Interviewer: The target is the HTH crp-type domain-containing protein from Enterobacterales.

Target sequence: MNAQQSILQQMIQGCSERLYHKGDVLYAANEPFKGVFVMVAGAVKQVTLTKEGEALVTGFCLPGEWCGLAELSSVRYAGYAQVLDTSTVRQLPASLLEQLLSTPCGRRALYQLMSETIRNNKTRYFQINKARANVRLAIFIQDISQRFARLGYSPREFQLPMTRGDIGNYLGLTPETISRQIARMVDLNILTVSHRCITIQQPQTLDELIDNG

Starting minibinder sequence: SKLKKLLKVIDWMLQEVEAIKEEYPDVDSSDLDELLKEIEEVKEKAKKDPDKVYDEVEKVEKKFKKEYKGDEDVKKDILLMFLVAKMQIKNIFQ

Folding the sequences together gives this model.
Amino acid sequence: MNAQQSILQQMIQGCSERLYHKGDVLYAANEPFKGVFVMVAGAVKQVTLTKEGEALVTGFCLPGEWCGLAELSSVRYAGYAQVLDTSTVRQLPASLLEQLLSTPCGRRALYQLMSETIRNNKTRYFQINKARANVRLAIFIQDISQRFARLGYSPREFQLPMTRGDIGNYLGLTPETISRQIARMVDLNILTVSHRCITIQQPQTLDELIDNG
Amino acid sequence: SKLKKLLKVIDWMLQEVEAIKEEYPDVDSSDLDELLKEIEEVKEKAKKDPDKVYDEVEKVEKKFKKEYKGDEDVKKDILLMFLVAKMQIKNIFQ
């Protein structure tokens, strides 16, 4: 309703941008908490480590999105955030987070961000865990499409910066299964793939897969 | 231009004070009405001398912090606004 940028959005715009290269980390497992991050450009995967030390991809952060919000209550990061392609990122340091938390306005802004993030992730998680492989991939593609659309980019043509392995880890599928399902969607002309660019040719068919799965 | 960016920060400050007034409708707003007038004066001074805007904002902040005896939550919210505004102004001159 209010077109004004929130105090949190204003604060992060005052923080410095930093350039990261593919493979760099925004934060490492067991590192002391140093704040949270917002993506300006590029992409990041968020990874948690199991007790056995195995990597579990828990999500991806695209431009305009926050990374590290799950770590807000932690003294040390439980996992890491790794850059998937050249990225620019702003860090909200832990000291500024503390100042936000000390004020009603800052707390409201942070609660709103956390609530929105939880709501978006919960719906997606529930749908993916019940679905067959082709439906999981359809949900993933539609989610990425909608996130680019909210940024003003095309919902029908966009880059997928994550590898088949990362997508598979996130969706609970092998990289080979991801590749096979993409190939099937291409064969049915639901989507086309060119140079890591995805074009959704039949958005209604994608919707029907999701709704019927 | 630097001036355009500075005017946007000052306009945001005005909007934020109005939003805080709306958030606390049962709190007397007379001190915040005076703050709005002082921020409007900073806006006019910015048009004449943009290089002094940080100092003028800091003067208004210090006066408010010293003189405001009202609601503590309102005070905290206003002081956070000043923190953010000063960060933005510094960034414009870097």
């Amino acid at each position: 309703m209010n077109a004004q940028q929130s105090i949190l959005q204003q604060m992060i715009q005052g923080c410095s941008e930093r350039l990261y290269h593919k493979g760099d980390v925004l934060y490492a497992a067991n590192e002391p908490f140093k704040g949270v991050f917002v993506m300006v450009a590029g992409a990041v995967k968020q990874v948690t480590l199991t007790k056995e030390g195995e990597a579990l991809v828990t999500g991806f952060c695209l431009p305009g999105e926050w990374c590290g919000l799950a770590e807000l209550s932690s003294v040390r990061y439980a996992g890491y955030a790794q850059v998937l392609d050249t990225s620019t990122v702003r860090q909200l340091p832990a000291s500024l987070l503390e100042q936000l938390l000390s004020t009603p306005c800052g707390r409201r802004a942070l609660y709103q961000l956390m609530s929105e993030t939880i709501r978006n992730n919960k719906t997606r998680y529930f749908q993916i865990n019940k679905a067959r492989a082709n439906v999981r991939l359809a949900i993933f593609i539609q989610d990425i499409s909608q996130r680019f659309a909210r940024l003003g980019y095309s919902p029908r043509e966009f880059q997928l910066p994550m590898t088949r392995g990362d997508i598979g880890n996130y969706l609970g599928l092998t990289p080979e299964t991801i590749s096979r399902q993409i190939a099937r969607m291409v064969d049915l002309n639901i989507l086309t793939v060119s140079h890591r660019c995805i074009t959704i040719q039949q958005p209604q068919t994608l919707d029907e897969l999701i709704d019927n799965g | 231009s630097k001036l355009k960016k500075l005017l946007k920060v000052i306009d945001w400050m005005l909007q934020e004070v109005e939003a805080i007034k709306e958030e606390y409708p049962d709190v007397d707003s007379s001190d915040l009405d005076e703050l709005l007038k002082e921020i409007e004066e900073v806006k006019e001074k910015a048009k004449k001398d943009p290089d002094k805007v940080y100092d003028e904002v800091e003067k208004v902040e210090k006066k408010f912090k010293k003189e405001y005896k009202g609601d503590e939550d309102v005070k905290k919210d206003i002081l956070l606004m000043f923190l953010v505004a000063k960060m933005q102004i510094k960034n414009i001159f870097q």

Designer: Nothing here is measured in a lab, and every structure and outcome comes from a computed prediction of the interface.

Interviewer: The first candidate is K5->R, in the binder's helix 1. What does the lysine touch, and what happens?

Designer: K5 has no lasting contact with the target, and predicted binding is unchanged. Arginine also stays clear, so trading one positive side chain for another probably matters little here. The starting design remains the baseline.

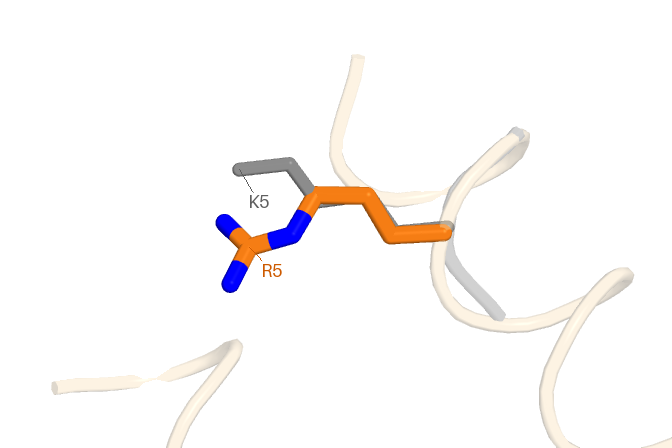
K5->R, with no target residue near enough to draw; close-ups show the old side chain in gray, the new one in orange and target residues in blue. Only one of the repeated predictions is pictured each time, with dashes for its possible hydrogen bonds; the text counts only contacts that most of the models share.

Interviewer: What about L83->R, in helix 4?

Designer: L83 rests against the target's Q99. The mutation is predicted to weaken binding, so leucine stays. No reliable bound arrangement emerges, which leaves the new contacts unknown. A long, charged side chain may fit poorly where leucine offers a compact nonpolar surface.

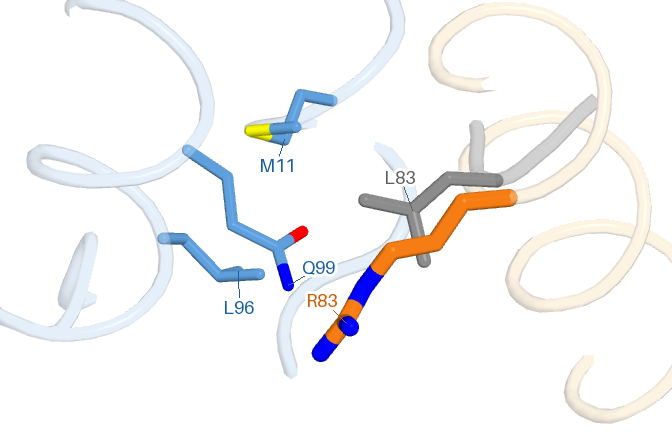
L83->R beside target residues M11, L96 and Q99.

Interviewer: Farther along that helix, how does N91->T fare?

Designer: N91 only grazes the target's Q13 and G14. The calculation has no real preference, and we keep asparagine. Threonine brushes the same residues just as lightly, which suggests that neither small polar side chain contributes much.

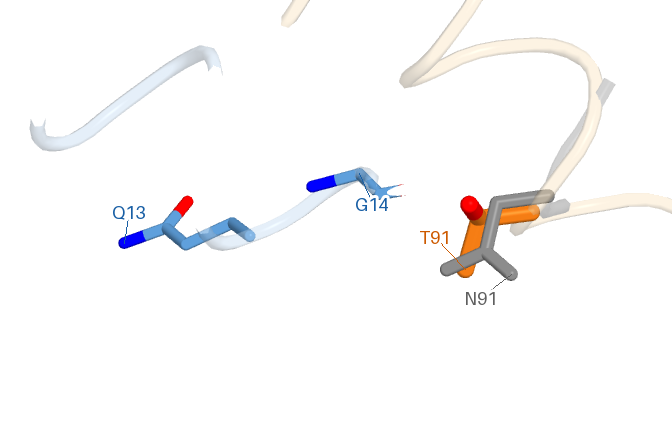
N91->T with the target's Q13 and G14.

Interviewer: E23->R reverses a charge in helix 1. What is the glutamate doing?

Designer: It lies against the target's R108 and forms a salt bridge with it. Even so, the candidate is predicted to bind about as well, and the baseline stands. R23 still touches R108, now putting like charges close together. The salt bridge may be worth little, as is common when water can reach both partners.

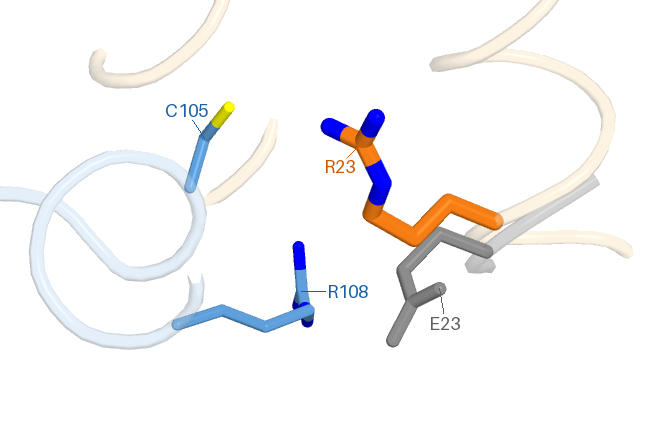
E23->R near target residues C105 and R108.

Interviewer: And Y24->R, in the adjoining loop?

Designer: Y24 skims the target's P104 and R108. Predicted binding hardly moves, so the mutation is not kept. Arginine makes no persistent contact. The binder's E23 also loses its packing against target R108, as does its L83 against target Q99, but these losses appear tolerable.

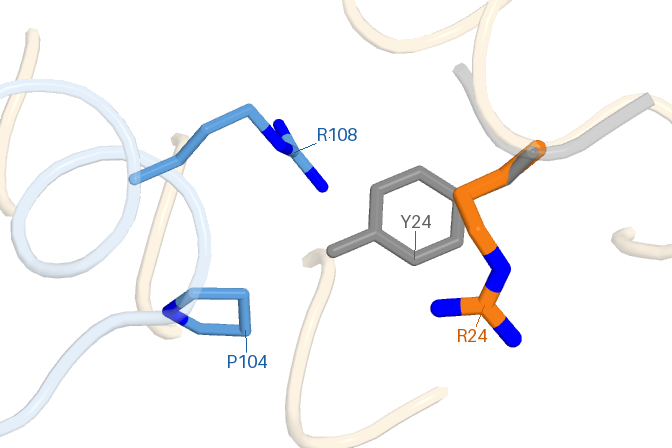
Y24->R alongside the target's P104 and R108.

Interviewer: Back in helix 1, what does E16->F do?

Designer: E16 makes a hydrogen bond to the target's Q4. With phenylalanine, predicted binding is much stronger, and this candidate becomes the baseline. The ring settles against target A3, Q4, I7 and C105. The binder's W12 also gains contact with target A3 and hydrogen bonds to the A3 backbone and to S6, while binder E23 stops packing against target R108.

Interviewer: Why would a ring be worth giving up a hydrogen bond?

Designer: Alanine, isoleucine and cysteine present a largely nonpolar patch. Phenylalanine can shield it from water, whereas glutamate is costly to bury. That is the likely reason, though the added W12 contacts may contribute.

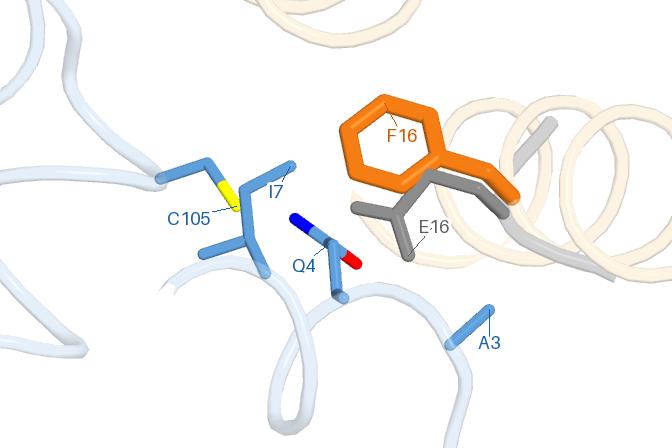
E16->F among target residues A3, Q4, I7 and C105.

Interviewer: About a helical turn away is A19->D. How does it compare?

Designer: A19 touches the target's Q4. The mutation is predicted to neither strengthen nor weaken binding appreciably, so alanine stays. Aspartate meets target N2 and A3 and hydrogen bonds to the A3 backbone. The cost of drawing a charged group out of water may offset that bond.

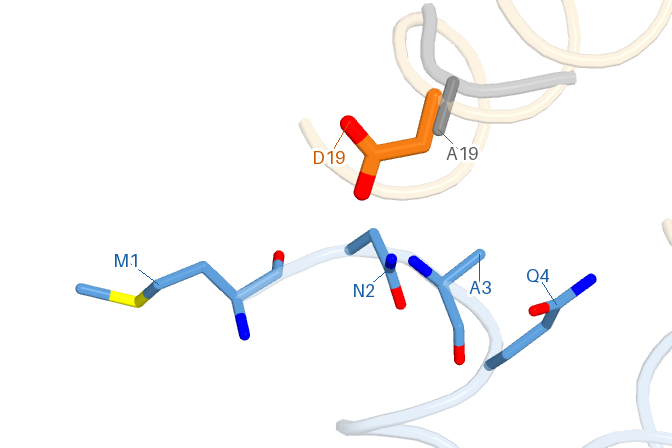
A19->D next to the target's M1, N2, A3 and Q4.

Interviewer: What happens with V84->T, in helix 4?

Designer: V84 nestles against the target's I7, Q10 and M11. The calculation rates the candidate level with the baseline, which we keep. Threonine touches the same residues, probably because it shares valine's branched shape. The binder's L80 and Q88 gain packing against target M11 and Q10 respectively, while its F16 loses target I7.

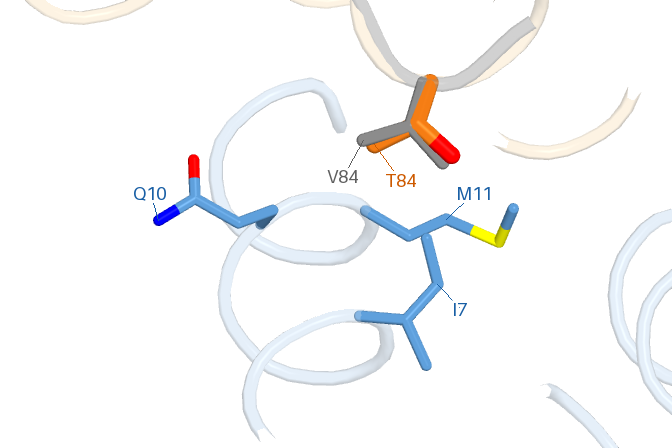
V84->T with target residues I7, Q10 and M11.

Interviewer: And L80->D, in the same helix?

Designer: L80 sits against the target's I7 and T103. This candidate is predicted to bind far worse, and it is dropped. The binder adopts a different pose, with aspartate touching target C105 and forming a salt bridge to R108. The original site probably needs nonpolar bulk, and a salt bridge in another arrangement does not make up for losing it.

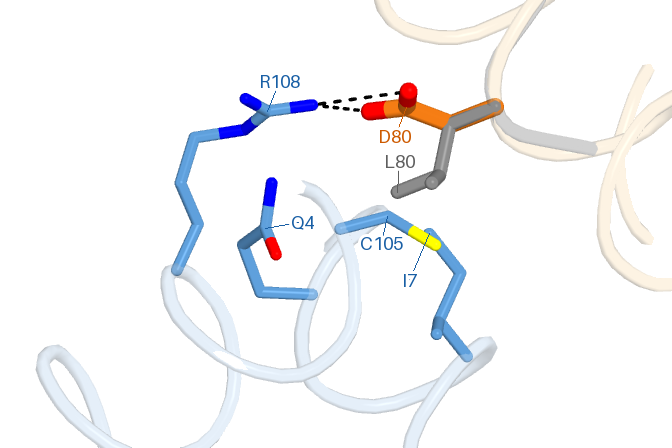
L80->D with the target's Q4, I7, C105 and R108, the old binder laid onto the new pose.

Interviewer: Q88->E turns an amide in helix 4 into an acid. What follows?

Designer: Q88 hydrogen bonds to both the backbone and the side chain of the target's Q10. Glutamate is strongly disfavored by the calculation, so the baseline holds. The complex is too uncertain to read contacts from. An amide can both donate and accept hydrogen bonds, while a charged carboxylate only accepts, so a lost donor and an added charge are plausible causes.

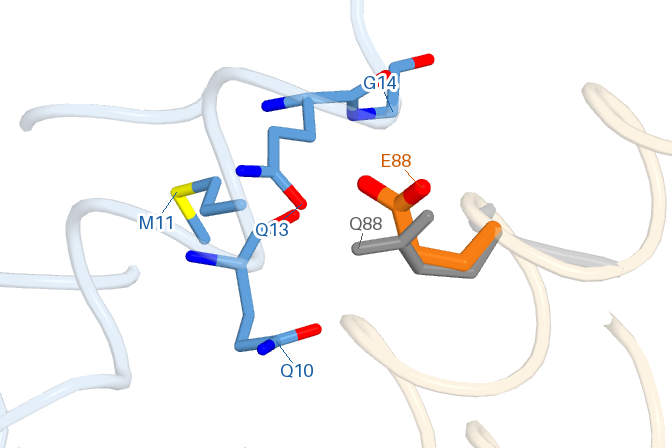
Q88->E near target Q10, M11, Q13 and G14, the variant laid onto the earlier design's pose.

Interviewer: How about D26->E, in a binder loop?

Designer: D26 makes no regular contact with the target. Predicted binding stays much the same, and we retain aspartate. Glutamate doesn't engage the target either, so the extra length presumably just carries the same charge into solvent.

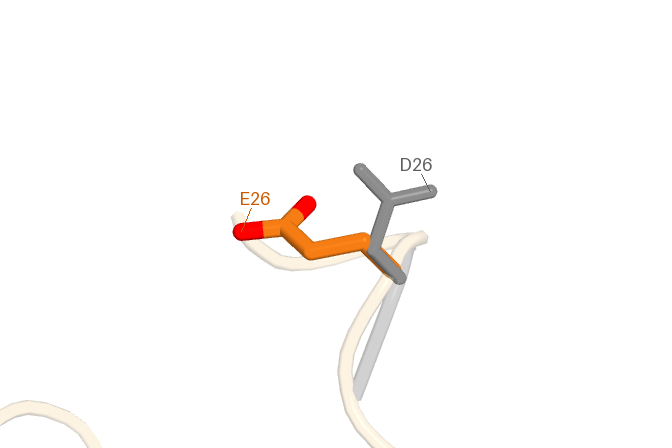
D26->E, with no target residue within drawing range.

Interviewer: What does D77->Y do in helix 4?

Designer: D77 tucks against the target's P104 and C105 and hydrogen bonds to the C105 backbone. Tyrosine is predicted to weaken binding sharply and is not carried forward. The prediction offers no trustworthy placement for this binder. Target C105 lies at the start of a helix, where exposed backbone NH groups suit a short acceptor such as aspartate. A bulky ring probably forfeits that bond and may crowd the site.

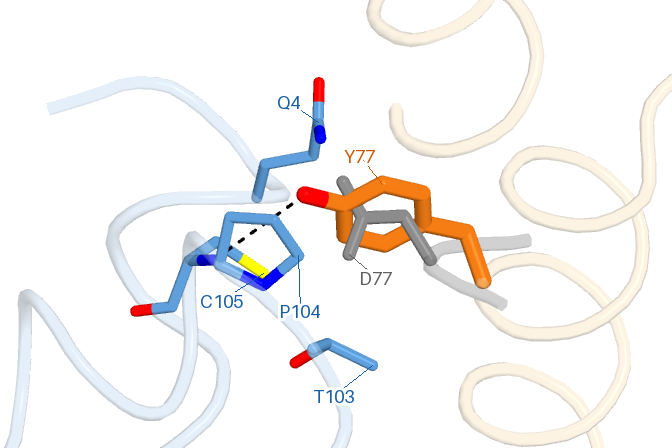
D77->Y beside the target's Q4, T103, P104 and C105.

Interviewer: Returning to binder position 88, what about Q88->N?

Designer: The glutamine has those hydrogen bonds to the backbone and side chain of target Q10. Asparagine is favored by the calculation, giving a new baseline that also carries F16. N88 preserves the bonds and lies snugly against Q10. Elsewhere, binder A19 gains contact with target A3, binder W12 loses its packing and hydrogen bond there, and binder F16 loses target Q4.

Interviewer: How does that square with the glutamate result?

Designer: Asparagine keeps the neutral amide and its donor, which glutamate lacks. Being shorter and less flexible than glutamine, it may make the same bonds with a closer fit.

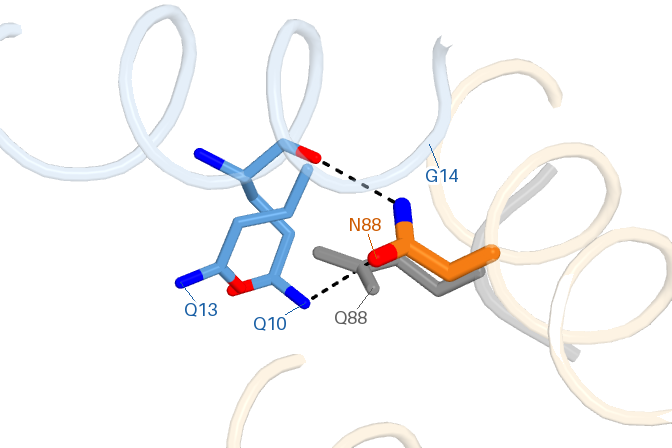
Q88->N with target residues Q10, Q13 and G14.

Interviewer: What does V84->T do on this baseline?

Designer: Valine still contacts the target's I7, Q10 and M11. Again the candidate is predicted to bind about equally well, and valine stays. Threonine keeps those partners. The binder's W12 recovers its packing and backbone hydrogen bond with target A3, and its F16 regains target Q4, while its A19 loses target A3. These contacts seem to come and go with little consequence.

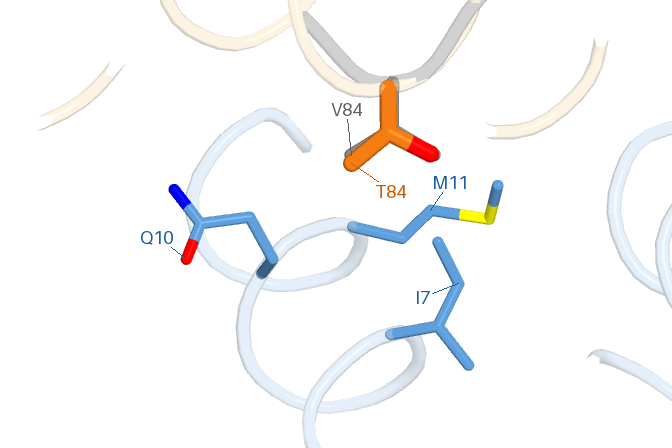
V84->T on the N88 baseline, with the target's I7, Q10 and M11.

Interviewer: And N91->E, toward the end of helix 4?

Designer: In this baseline, N91 hydrogen bonds to the backbone of target Q13. The mutation leaves predicted binding essentially where it is, so we keep asparagine. Glutamate touches target G14 and hydrogen bonds to S16, while binder A19 loses target A3. It looks like an even exchange of polar contacts at a tolerant edge.

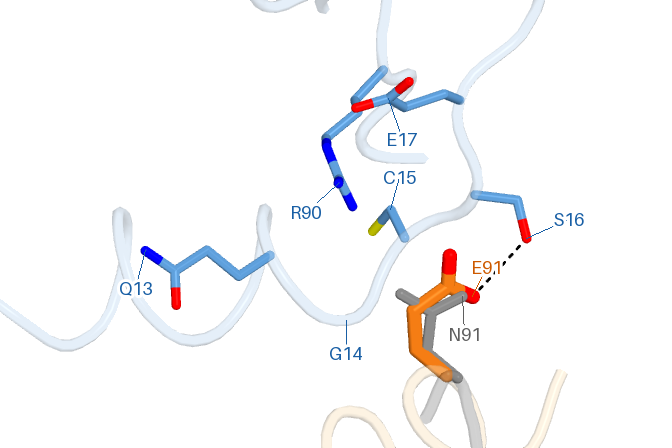
N91->E near target residues Q13, G14, C15, S16, E17 and R90.

Interviewer: What comes of Q15->E, in helix 1?

Designer: Q15 has no consistent partner on the target. The calculation shows no clear difference, and glutamine stays. Glutamate comes only faintly into contact with target A3, probably too little to matter.

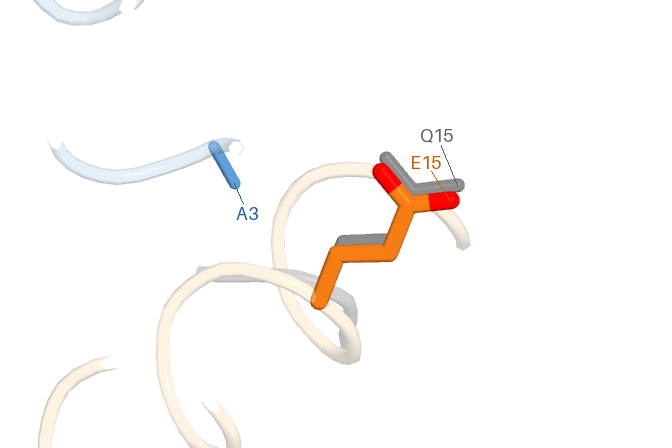
Q15->E with the target's A3.

Interviewer: Which design comes out best overall?

Designer: The one carrying E16->F and Q88->N. It is predicted to bind far better than the starting design, and its modelled interface is confident.

Final sequence: SKLKKLLKVIDWMLQFVEAIKEEYPDVDSSDLDELLKEIEEVKEKAKKDPDKVYDEVEKVEKKFKKEYKGDEDVKKDILLMFLVAKMNIKNIFQ

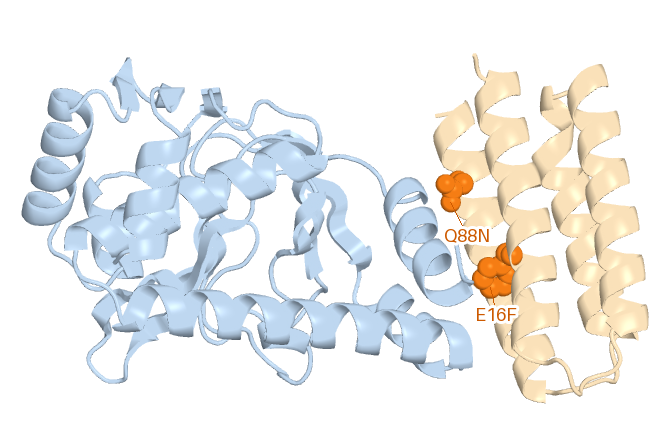
The whole final complex, with the target in pale blue, the binder in pale orange and the side chains that differ from the start as orange spheres.

Interviewer: So what does this target want from a binder?

Designer: The predictions favor nonpolar cover around the target's I7, with precisely placed polar groups nearby. On the binder, that means an aromatic ring at 16, leucines at 80 and 83, and a small branched side chain at 84, either valine or threonine. Binder W12 and M87 also line the interface, though no mutation tests them.

For the polar contacts, they favor aspartate at binder position 77, facing the target's C105 backbone, and a neutral amide at 88, facing target Q10, with asparagine ahead of glutamine. Binder positions 5, 15, 19, 23, 24, 26 and 91 tolerate the substitutions tried, without a predicted gain.

The changes to avoid, going by these predictions, are an acid at 16, 80 or 88, arginine at 83 and a bulky ring at 77. A new salt bridge or hydrogen bond is not enough by itself, as the calculation seems to reward side chains whose size and polarity match the surface they meet.